Designing a minibinder against an ABC transporter ATP-binding protein

How can a small helical protein cover a surface that is oily in one place and charged right beside it? That is the problem at this site on an ABC transporter ATP-binding protein, where exposed phenylalanines lie near a cluster of aspartates. Burying nonpolar surface generally helps association, while burying a charge without a partner carries a cost.

Target sequence: MDKIIEIENLSYSYPDGKQALSDVNLAIGIGETMALIGPNGAGKSTLLLHLNGILRSDGTVKVFGVPLEDRSLKWVRSKVGLVFQDPDDQLFSPTVFDDVAFGPINMGYSADEVRGRVAQALKWVGMEGYEGRSPHHLSVGEKKRIAIATVLSMSPEILIIDEPTSNLDPRAKWELIELLKRLEMTKIVASHDLELVKALCERTIVLDEGRVIADDSTHRIMSNTPLLQAHGLAPPRINGVQAQGSGQGPLPNG

Starting binder, 89 residues: MKDDKDFDLYYDPRYFIYEFRKYLKDYKKKFKETGEDVDEEEFLEFLEEFLPYENSELKDFFDYLKEKNPKLYKRLLKHLFYIYKKVLQ

Structure prediction before any mutation:
């Protein structure tokens, strides 16, 4: 059984004492597209940050069977590409070229290889010709595409994306979803956008209060309305009457 | 951070930016009613408080860049000030 990522007994507290993850156990297989869903504050971003070593809880994460620790960190980061929710956390250079080139340069590629990688990454995200543009002048949707390109230029084996459709209008959202579908690679997507999850992901993990609540096919998770309601992912009932726009009463048994 | 390279990917500047934004949002929650204009001196004081309290590795990385890659250091500072203004305004 080929596992790309294995997580065992992962617990984590921030310096202010907030426990963000509690005994998380999870494994991801090669070629899977997995969703990580849960309410705000459930620990989704904290979990993703552990997968490429931005946050560390030594002895809890393996990537391709290699324990994530100081001596493996550079290698792990070459394999596990993380796209932050806010593209301003990821785009910090004067030009698009500089941002997309940053990873390949620090991986030690030649100038010719760096240029080729930047061009290909921009092509994959539909942003050819943007190399000289300032990231500050791009729309949110354009920024998100460039942020993905900054990761793709490193040729990762695993793409991890935190809330990819946040702050996008519907047209930009669906264009981004189609882009992500075309990327044939292992993907981990943290989101509370259930339309995205249903469109892109075969497997869904429900996280709440830092704990894995459920791990099943996306179809089964999305059909489990009581589970979704219990964890803030579907509208609650209001005194026996369904809220407007959430349906007309409870679902029938069976 | 003792490698021979100009800068070391051991600590990614994007992680630095992410942690800075998180710290800044917590600060804003505690003082969201201030509403005052922000300037570079206030930003630098805030940055100096962030570095020692968040992570000694982040401070080591920042000191490494200042010494070994001053162009990237200045680029990072400019961007952190942009984030500081964007979040507090």
């Amino acid at each position: 059984m080929d596992k790309i990522i294995e997580i065992e007994n992962l617990s984590y507290s921030y310096p202010d004492g907030k426990q963000a993850l509690s005994d998380v156990n999870l494994a991801i297989g090669i070629g899977e597209t997995m969703a990580l869903i849960g309410p705000n504050g459930a620990g989704k971003s904290t979990l993703l940050l552990h997968l490429n070593g931005i946050l560390r809880s030594d002895g809890t994460v393996k990537v391709f069977g290699v324990p994530l620790e100081d001596r493996s960190l550079k290698w792990v980061r070459s394999k596990v590409g993380l796209v932050f929710q806010d593209p301003d956390d990821q785009l910090f250079s004067p030009t698009v070229f500089d941002d997309v080139a940053f990873g390949p340069i620090n991986m030690g590629y030649s100038a010719d290889e760096v240029r080729g990688r930047v061009a290909q990454a921009l092509k994959w995200v539909g942003m050819e010709g943007y190399e000289g543009r300032s990231p500050h002048h791009l729309s949110v949707g354009e920024k998100k595409r460039i942020a993905i390109a900054t990761v793709l230029s490193m040729s990762p084996e695993i793409l991890i994306i935190d809330e990819p459709t946040s702050n996008l209008d519907p047209r930009a959202k669906w264009e981004l979803i189609e882009l992500l579908k075309r990327l044939e690679m292992t993907k981990i997507v943290a989101s509370h956008d259930l339309e995205l999850v249903k469109a892109l992901c075969e497997r869904t993990i429900v996280l709440d209060e830092g704990r894995v609540i459920a791990d099943d096919s996306t179809h089964r998770i999305m059909s489990n309305t009581p589970l979704l309601q219990a964890h803030g992912l579907a509208p609650p009932r209001i005194n026996g009457v369904q809220a407007q726009g959430s349906g007309q009463g409870p679902l029938p048994n069976g | 951070m003792k490698d021979d390279k100009d800068f070391d990917l051991y600590y990614d500047p994007r992680y630095f930016i992410y942690e800075f934004r998180k710290y800044l949002k917590d600060y804003k929650k505690k003082f969201k009613e201030t509403g005052e204009d922000v300037d570079e001196e206030e930003f630098l004081e805030f940055l100096e408080e962030f570095l020692p309290y968040e992570n000694s590795e982040l401070k080591d990385f920042f000191d490494y860049l200042k010494e070994k890659n001053p162009k990237l250091y200045k680029r990072l500072l400019k961007h952190l000030f942009y984030i500081y203004k964007k979040v507090l305004q």

The binder meets the site with helices 1 and 4, and each mutant is made from the working design, the best so far, and compared with it. Every structure and every verdict on binding here is computed, and none is measured.

1. Q: What happens with tyrosine in place of Lys5 in a binder loop, serine in place of Leu9 in helix 1 and lysine in place of Ile83 in helix 4? A: The mutant comes out far behind in the prediction. Originally, Leu9 rests against target Asn106, Ile83 grazes target Asp88, and Lys5 has no lasting partner. The mutant cannot be placed reliably on the target, so its contacts offer no explanation.

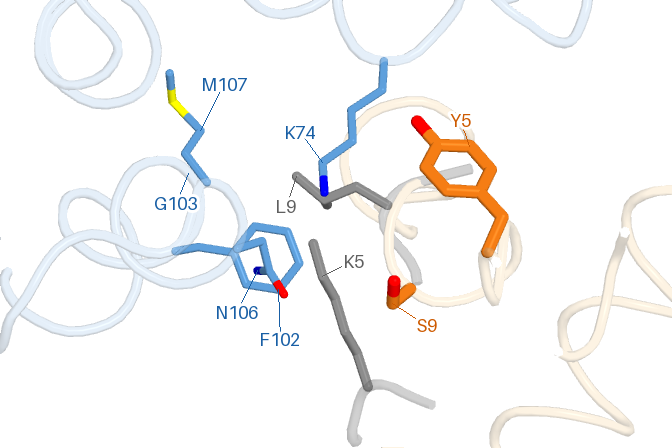
Serine at binder position 9 and tyrosine at 5, overlaid on the earlier pose near target Lys74, Phe102 and Asn106, with old side chains gray, new ones orange and target residues blue. Throughout, dashed lines are the polar contacts of just the one model drawn; the text follows the consensus of the predictions, so the two can differ.

2. Q: How does helix 1 take leucine in place of both Arg14 and Tyr18, with tyrosine in place of Lys22? A: This is predicted to be damaging. Leu14 trades target Phe92 for Phe84, Leu18 trades target Asp89 for Leu82, and position 22 loses its hydrogen bond to target Tyr14. The whole pose shifts, so the added nonpolar contacts may come at the expense of fit elsewhere.

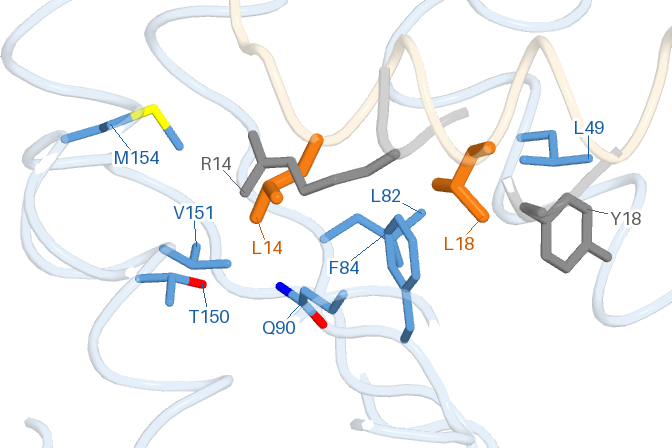
Leucines at binder positions 14 and 18, with target Leu49, Leu82, Phe84 and Gln90.

3. Q: What about threonine in place of Pro13 and histidine in place of Arg14, neighbours in helix 1? A: The pair comes out far ahead in the prediction and becomes the working design. Thr13 keeps proline's contacts with target Phe92 and Phe102. His14 retains target Gln90 and Phe92, adds Phe84 and Phe102, and hydrogen-bonds to the Asp89 backbone. A compact polar ring may suit these aromatics better than a long cation, and removing proline may steady the helix, but the two effects are not separated.

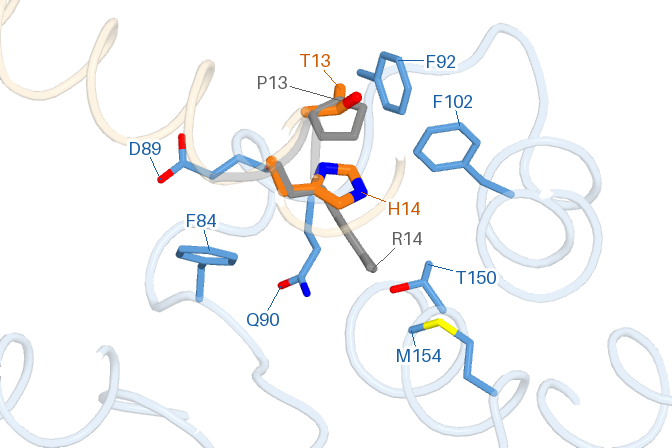
Histidine at binder position 14 and threonine at 13, among target Phe84, Asp89, Gln90, Phe92 and Phe102.

4. Q: Can the binder use threonine in place of Ile17 in helix 1, plus asparagine in place of Arg75 and methionine in place of Tyr82 in helix 4? A: The prediction puts this mutant behind. Thr17 lets go of target Phe92, Asn75 keeps Phe92 but loses Ser93 and Pro94, and Met82 leaves target His136. Thinner coverage at all three positions plausibly accounts for the decline.

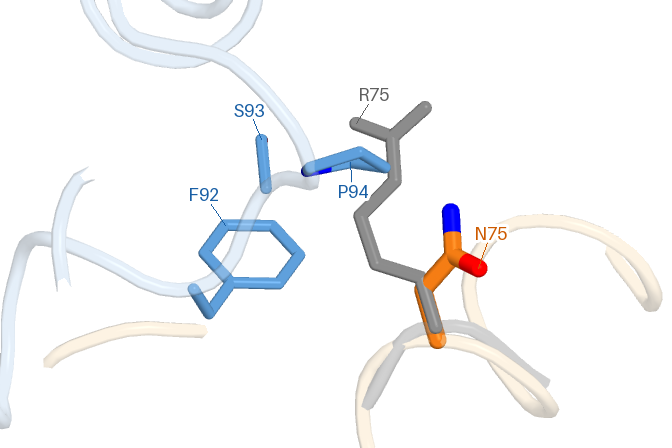
Asparagine at binder position 75, with target Phe92, Ser93 and Pro94.

5. Q: What follows from glycine in place of Tyr10 in helix 1 and phenylalanine in place of Arg75? A: These mutations are predicted to be damaging. Tyr10 lies against target Phe102, Gly103, Thr150 and Met154 and hydrogen-bonds to Gln90 and Thr150, whereas glycine hardly reaches the surface. Phe75 keeps only target Pro94. Emptying the space at position 10 is a likely cost, though it is not tested alone.

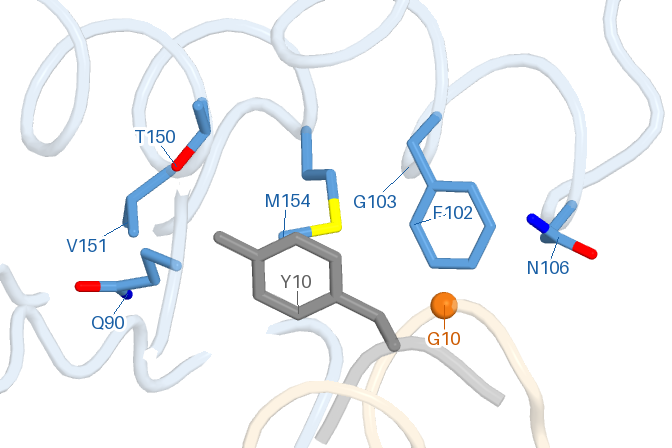
Glycine at binder position 10, with target Gln90, Phe102, Thr150 and Met154.

6. Q: How does helix 1 fare with glutamate in place of Leu9 and lysine in place of Tyr10? A: It falls far behind in the prediction. Glu9 merely brushes target Asn106 and Phe102. Lys10 still meets target Phe102 and Met154 but lacks tyrosine's hydrogen bonds, and binder Asp8 loses its salt bridge to target Arg77. Two charges beside this largely nonpolar patch probably shed water with little in return.

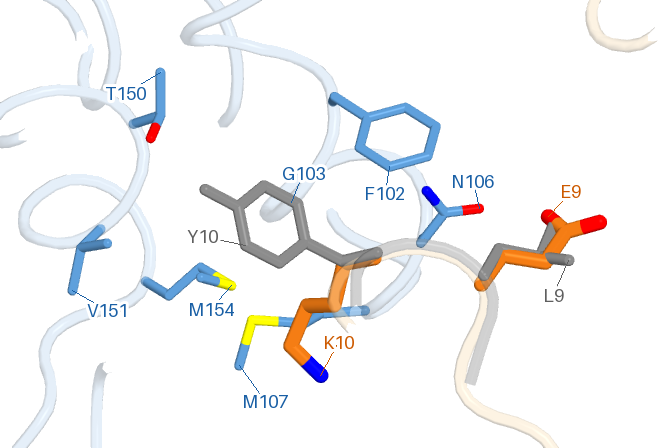
Lysine at binder position 10 and glutamate at 9, near target Phe102, Asn106 and Met154.

7. Q: What comes of glutamate in place of Asp8, just before helix 1, and phenylalanine in place of Tyr82? A: Both together are predicted to be tolerated, and the working design stays. Glu8 preserves the salt bridge to target Arg77 and also touches Lys74. Phe82 still meets target His136, suggesting that the tyrosine hydroxyl is dispensable.

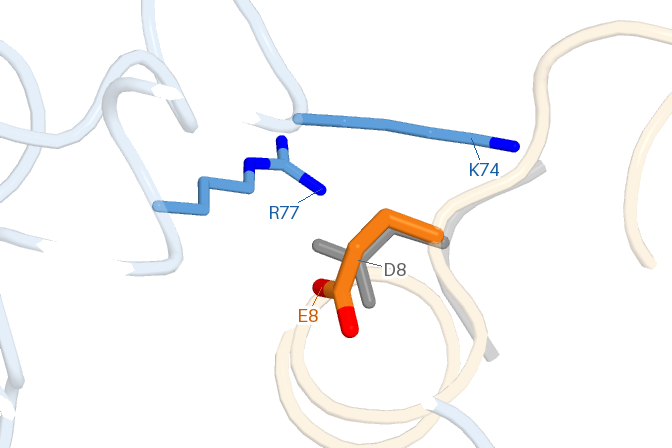
Glutamate at binder position 8, with target Lys74 and Arg77.

8. Q: What is the effect of isoleucine in place of Leu9, with tryptophan in place of Tyr82 and arginine in place of Lys86 in helix 4? A: The mutant comes out level in the prediction and is not kept. Ile9 adds target Phe102, and Trp82 adds target Asp88 alongside His136. Arg86 gives up lysine's salt bridge to target Asp88, but also its nearness to the like-charged Lys143. Gains and losses may cancel.

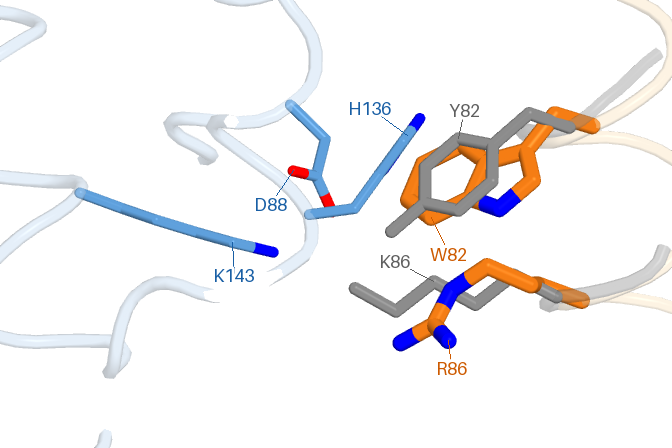
Tryptophan at binder position 82 and arginine at 86, with target Asp88, His136 and Lys143.

9. Q: How do leucine in place of Thr13 and tyrosine in place of Arg21, both in helix 1, perform? A: They are predicted to be damaging. Leu13 touches the same phenylalanines as threonine, but binder His14 loses target Phe102, perhaps through crowding. Tyr21 exchanges salt bridges with target Asp86, Asp88 and Asp89 for a hydrogen bond to Asp86, which may serve this acidic cluster less well.

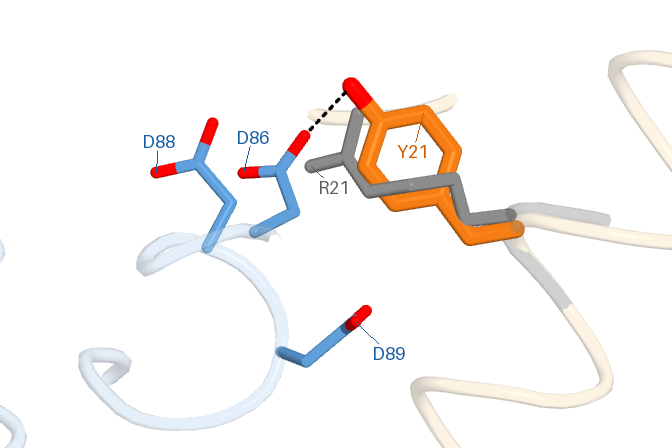
Tyrosine at binder position 21, with target Asp86, Asp88 and Asp89.

10. Q: What if serine stands in place of His14, alanine in place of neighbouring Tyr15 and glutamate in place of Arg75? A: The prediction is essentially unchanged, as is the working design. Ser14 keeps target Phe84 and the hydrogen bond to the Asp89 backbone, Ala15 still reaches target Ile54, and Glu75 retains only target Pro94. The contacts do not explain why so much lost packing costs so little, but neither His14's ring nor Arg75 appears essential.

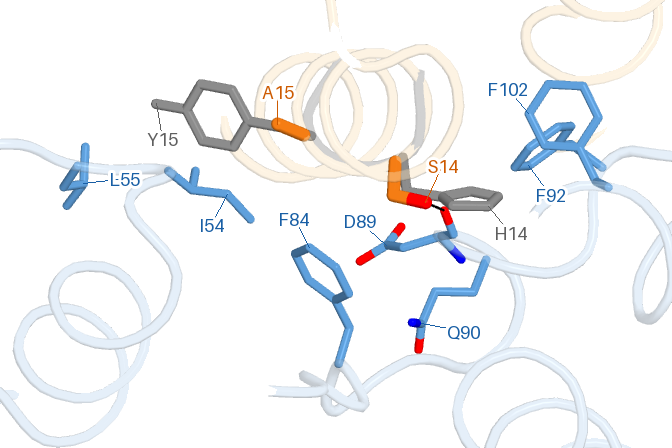
Serine at binder position 14 and alanine at 15, near target Ile54, Phe84, Asp89 and Phe92.

11. Q: What results from histidine in place of Arg21, alanine in place of Glu54 in a binder loop and tryptophan in place of Tyr82? A: The combination is predicted to be advantageous and becomes the working design. His21 replaces arginine's salt bridges with a hydrogen bond to target Asp89, while binder Lys25 now pairs with target Asp86. Trp82 covers target Asp88 as well as His136, and position 54 stays clear of the target. Sharing the aspartates among several side chains may help, although no mutation can be credited individually.

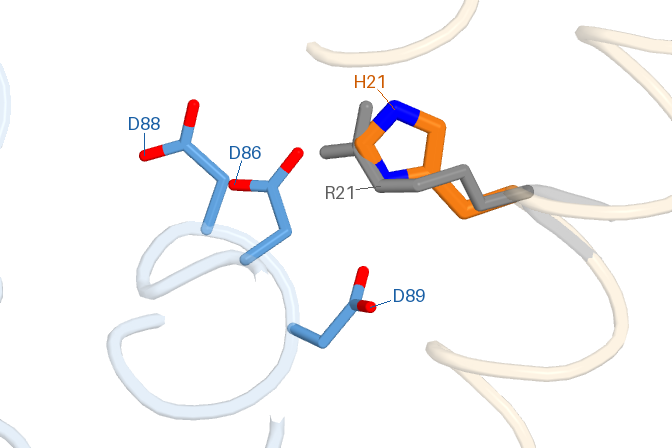
Histidine at binder position 21, with target Asp86, Asp88 and Asp89.

12. Q: Where does the binder stand with valine in place of Tyr10, lysine in place of Tyr18 and leucine in place of Ile83? A: It draws level in the prediction, so the working design remains. Val10 loses tyrosine's hydrogen bonds but keeps target Phe102 and Met154 and adds Asn106. Lys18 holds target Phe84 and Asp89 while losing Leu49, and position 83 stays marginal. New hydrogen bonds from binder His14 to target Gln90 may offset the losses.

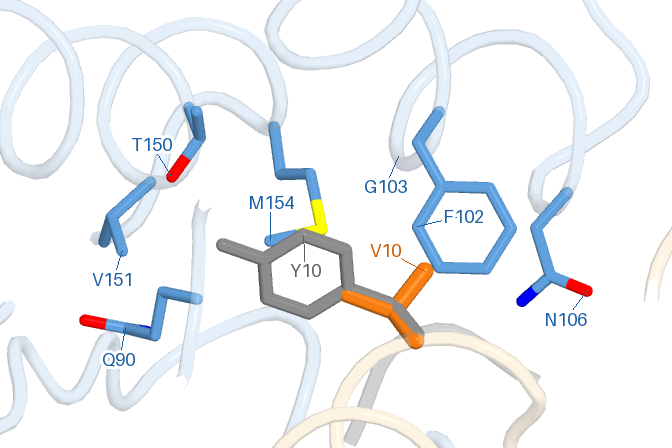
Valine at binder position 10, with target Gln90, Phe102, Asn106 and Met154.

13. Q: And with just valine in place of Tyr10 and lysine in place of Tyr18? A: This pair is predicted to be tolerated, without being carried forward. Both residues make the same contacts as in the previous mutant, so the mutation at 83 seems to matter little. Lysine may suit position 18 because its nonpolar stem can lie on target Phe84 with its charge near Asp89.

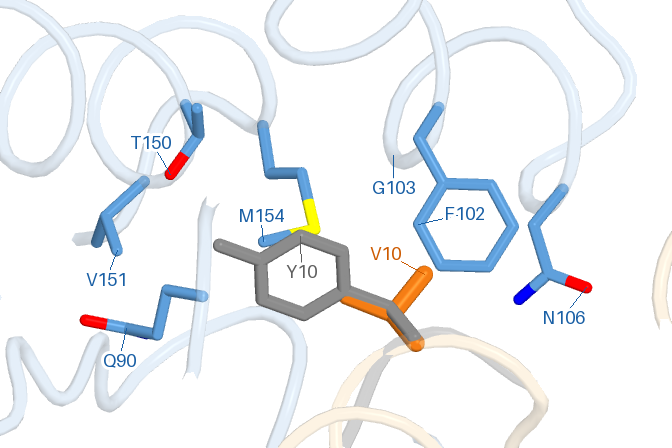
Valine replacing binder Tyr10, near target Phe102, Thr150 and Met154.

14. Q: What about leucine in place of both Ile17 and Tyr18, with glutamate in place of Leu72 in helix 4? A: The mutant comes out behind in the prediction. Leu17 keeps isoleucine's partners, Leu18 loses target Leu49, and Glu72 loses target Phe92 while staying against Phe102. Since Lys18 also loses Leu49 without predicted harm, likelier costs are a charge against Phe102 or leucine's lack of a polar group for Asp89.

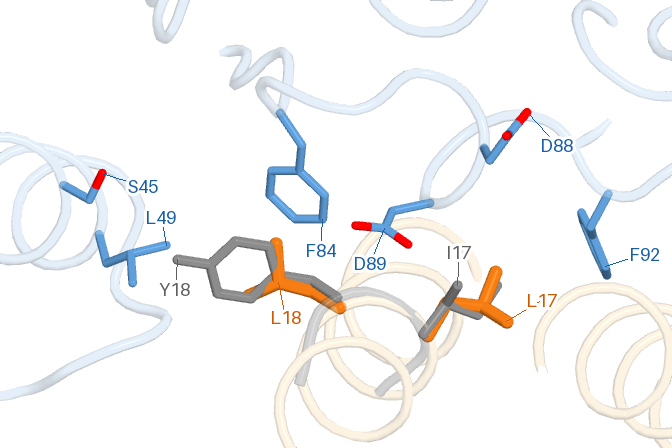
Leucines at binder positions 17 and 18, with target Leu49, Phe84, Asp89 and Phe92.

15. Q: What happens with arginine in place of Lys2, near the binder's amino terminus, and valine in place of Tyr10? A: The predicted effect is neutral, and neither is kept. Position 2 has no lasting target contact with either side chain. Val10 again rests on target Phe102, Asn106 and Met154, suggesting that modest nonpolar bulk is enough.

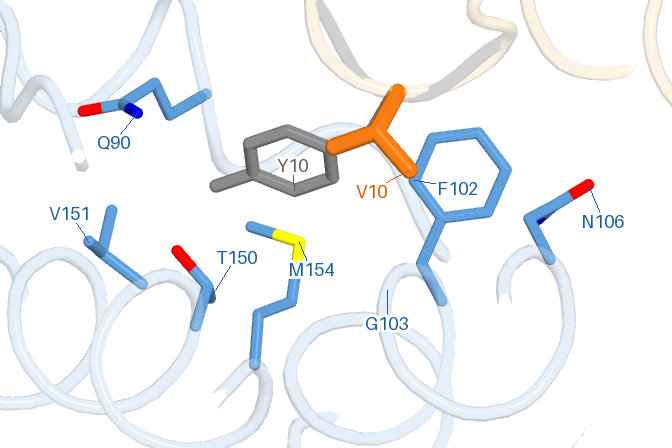
Valine at binder position 10, beside target Phe102, Gly103 and Asn106.

16. Q: How does valine in place of Tyr10 combine with methionine in place of binder Leu88 in helix 4? A: The mutant ties with the working design in the prediction and is set aside. Position 88 stays off the target and Val10 packs as before. Binder His14 and His21 each lose a contact with target Asp89 while Arg75 gains target Pro94, apparently an even trade.

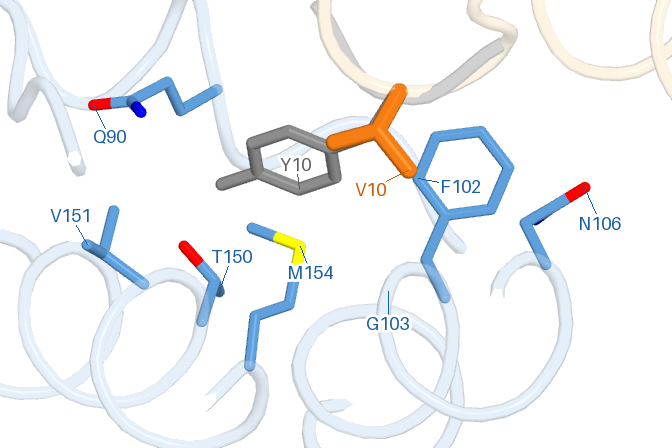
Valine at binder position 10, with target Phe102, Val151 and Met154.

17. Q: What of valine in place of Tyr10 with asparagine in place of Lys68 in helix 3? A: These mutations are predicted to be tolerated but are not adopted. Neither residue at 68 engages the target, and Val10 keeps its three partners. Binder Tyr11 picks up target Gly81, with no evident benefit.

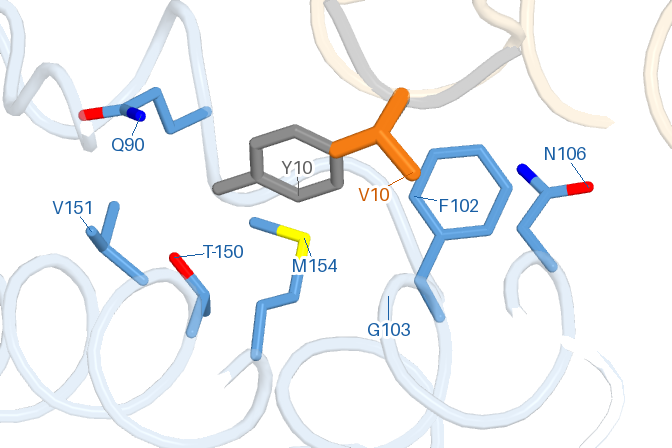
Valine at binder position 10, near target Gln90, Asn106 and Thr150.

The best design overall is mutant 11, with a confidently modelled interface and a prediction far ahead of the starting binder's. It carries Thr13, His14, His21, Ala54 and Trp82.

Final sequence: MKDDKDFDLYYDTHYFIYEFHKYLKDYKKKFKETGEDVDEEEFLEFLEEFLPYANSELKDFFDYLKEKNPKLYKRLLKHLFWIYKKVLQ

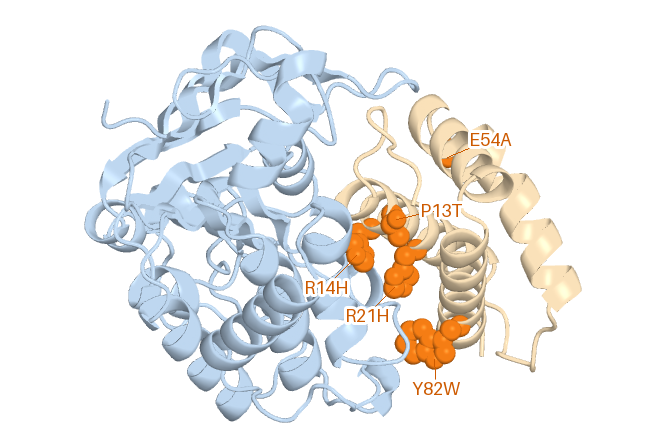
The final complex, with the target pale blue, the binder pale orange and side chains that differ from the start as orange spheres.

What does this target want? The predictions favor uncharged cover for its Phe92, Phe102 and Met154 and the adjoining Asn106: leucine or isoleucine at binder position 9, tyrosine or valine at 10, threonine at 13, isoleucine at 17 and leucine at 72. At 14 they favor histidine or serine, each able to hydrogen-bond to the target backbone.

Around the target's aspartates, the predictions favor tyrosine or lysine at binder position 18, histidine at 21 supported by Lys25, and an aromatic at 82 against target His136. An acid at binder position 8 complements target Arg77.

The things to avoid, judging from combined mutations, are glycine or lysine at 10, serine or glutamate at 9, glutamate at 72, leucine at 18 and tyrosine at 21. Extra contacts alone do not guarantee a better prediction; each side chain seems to do best when it matches the patch it covers.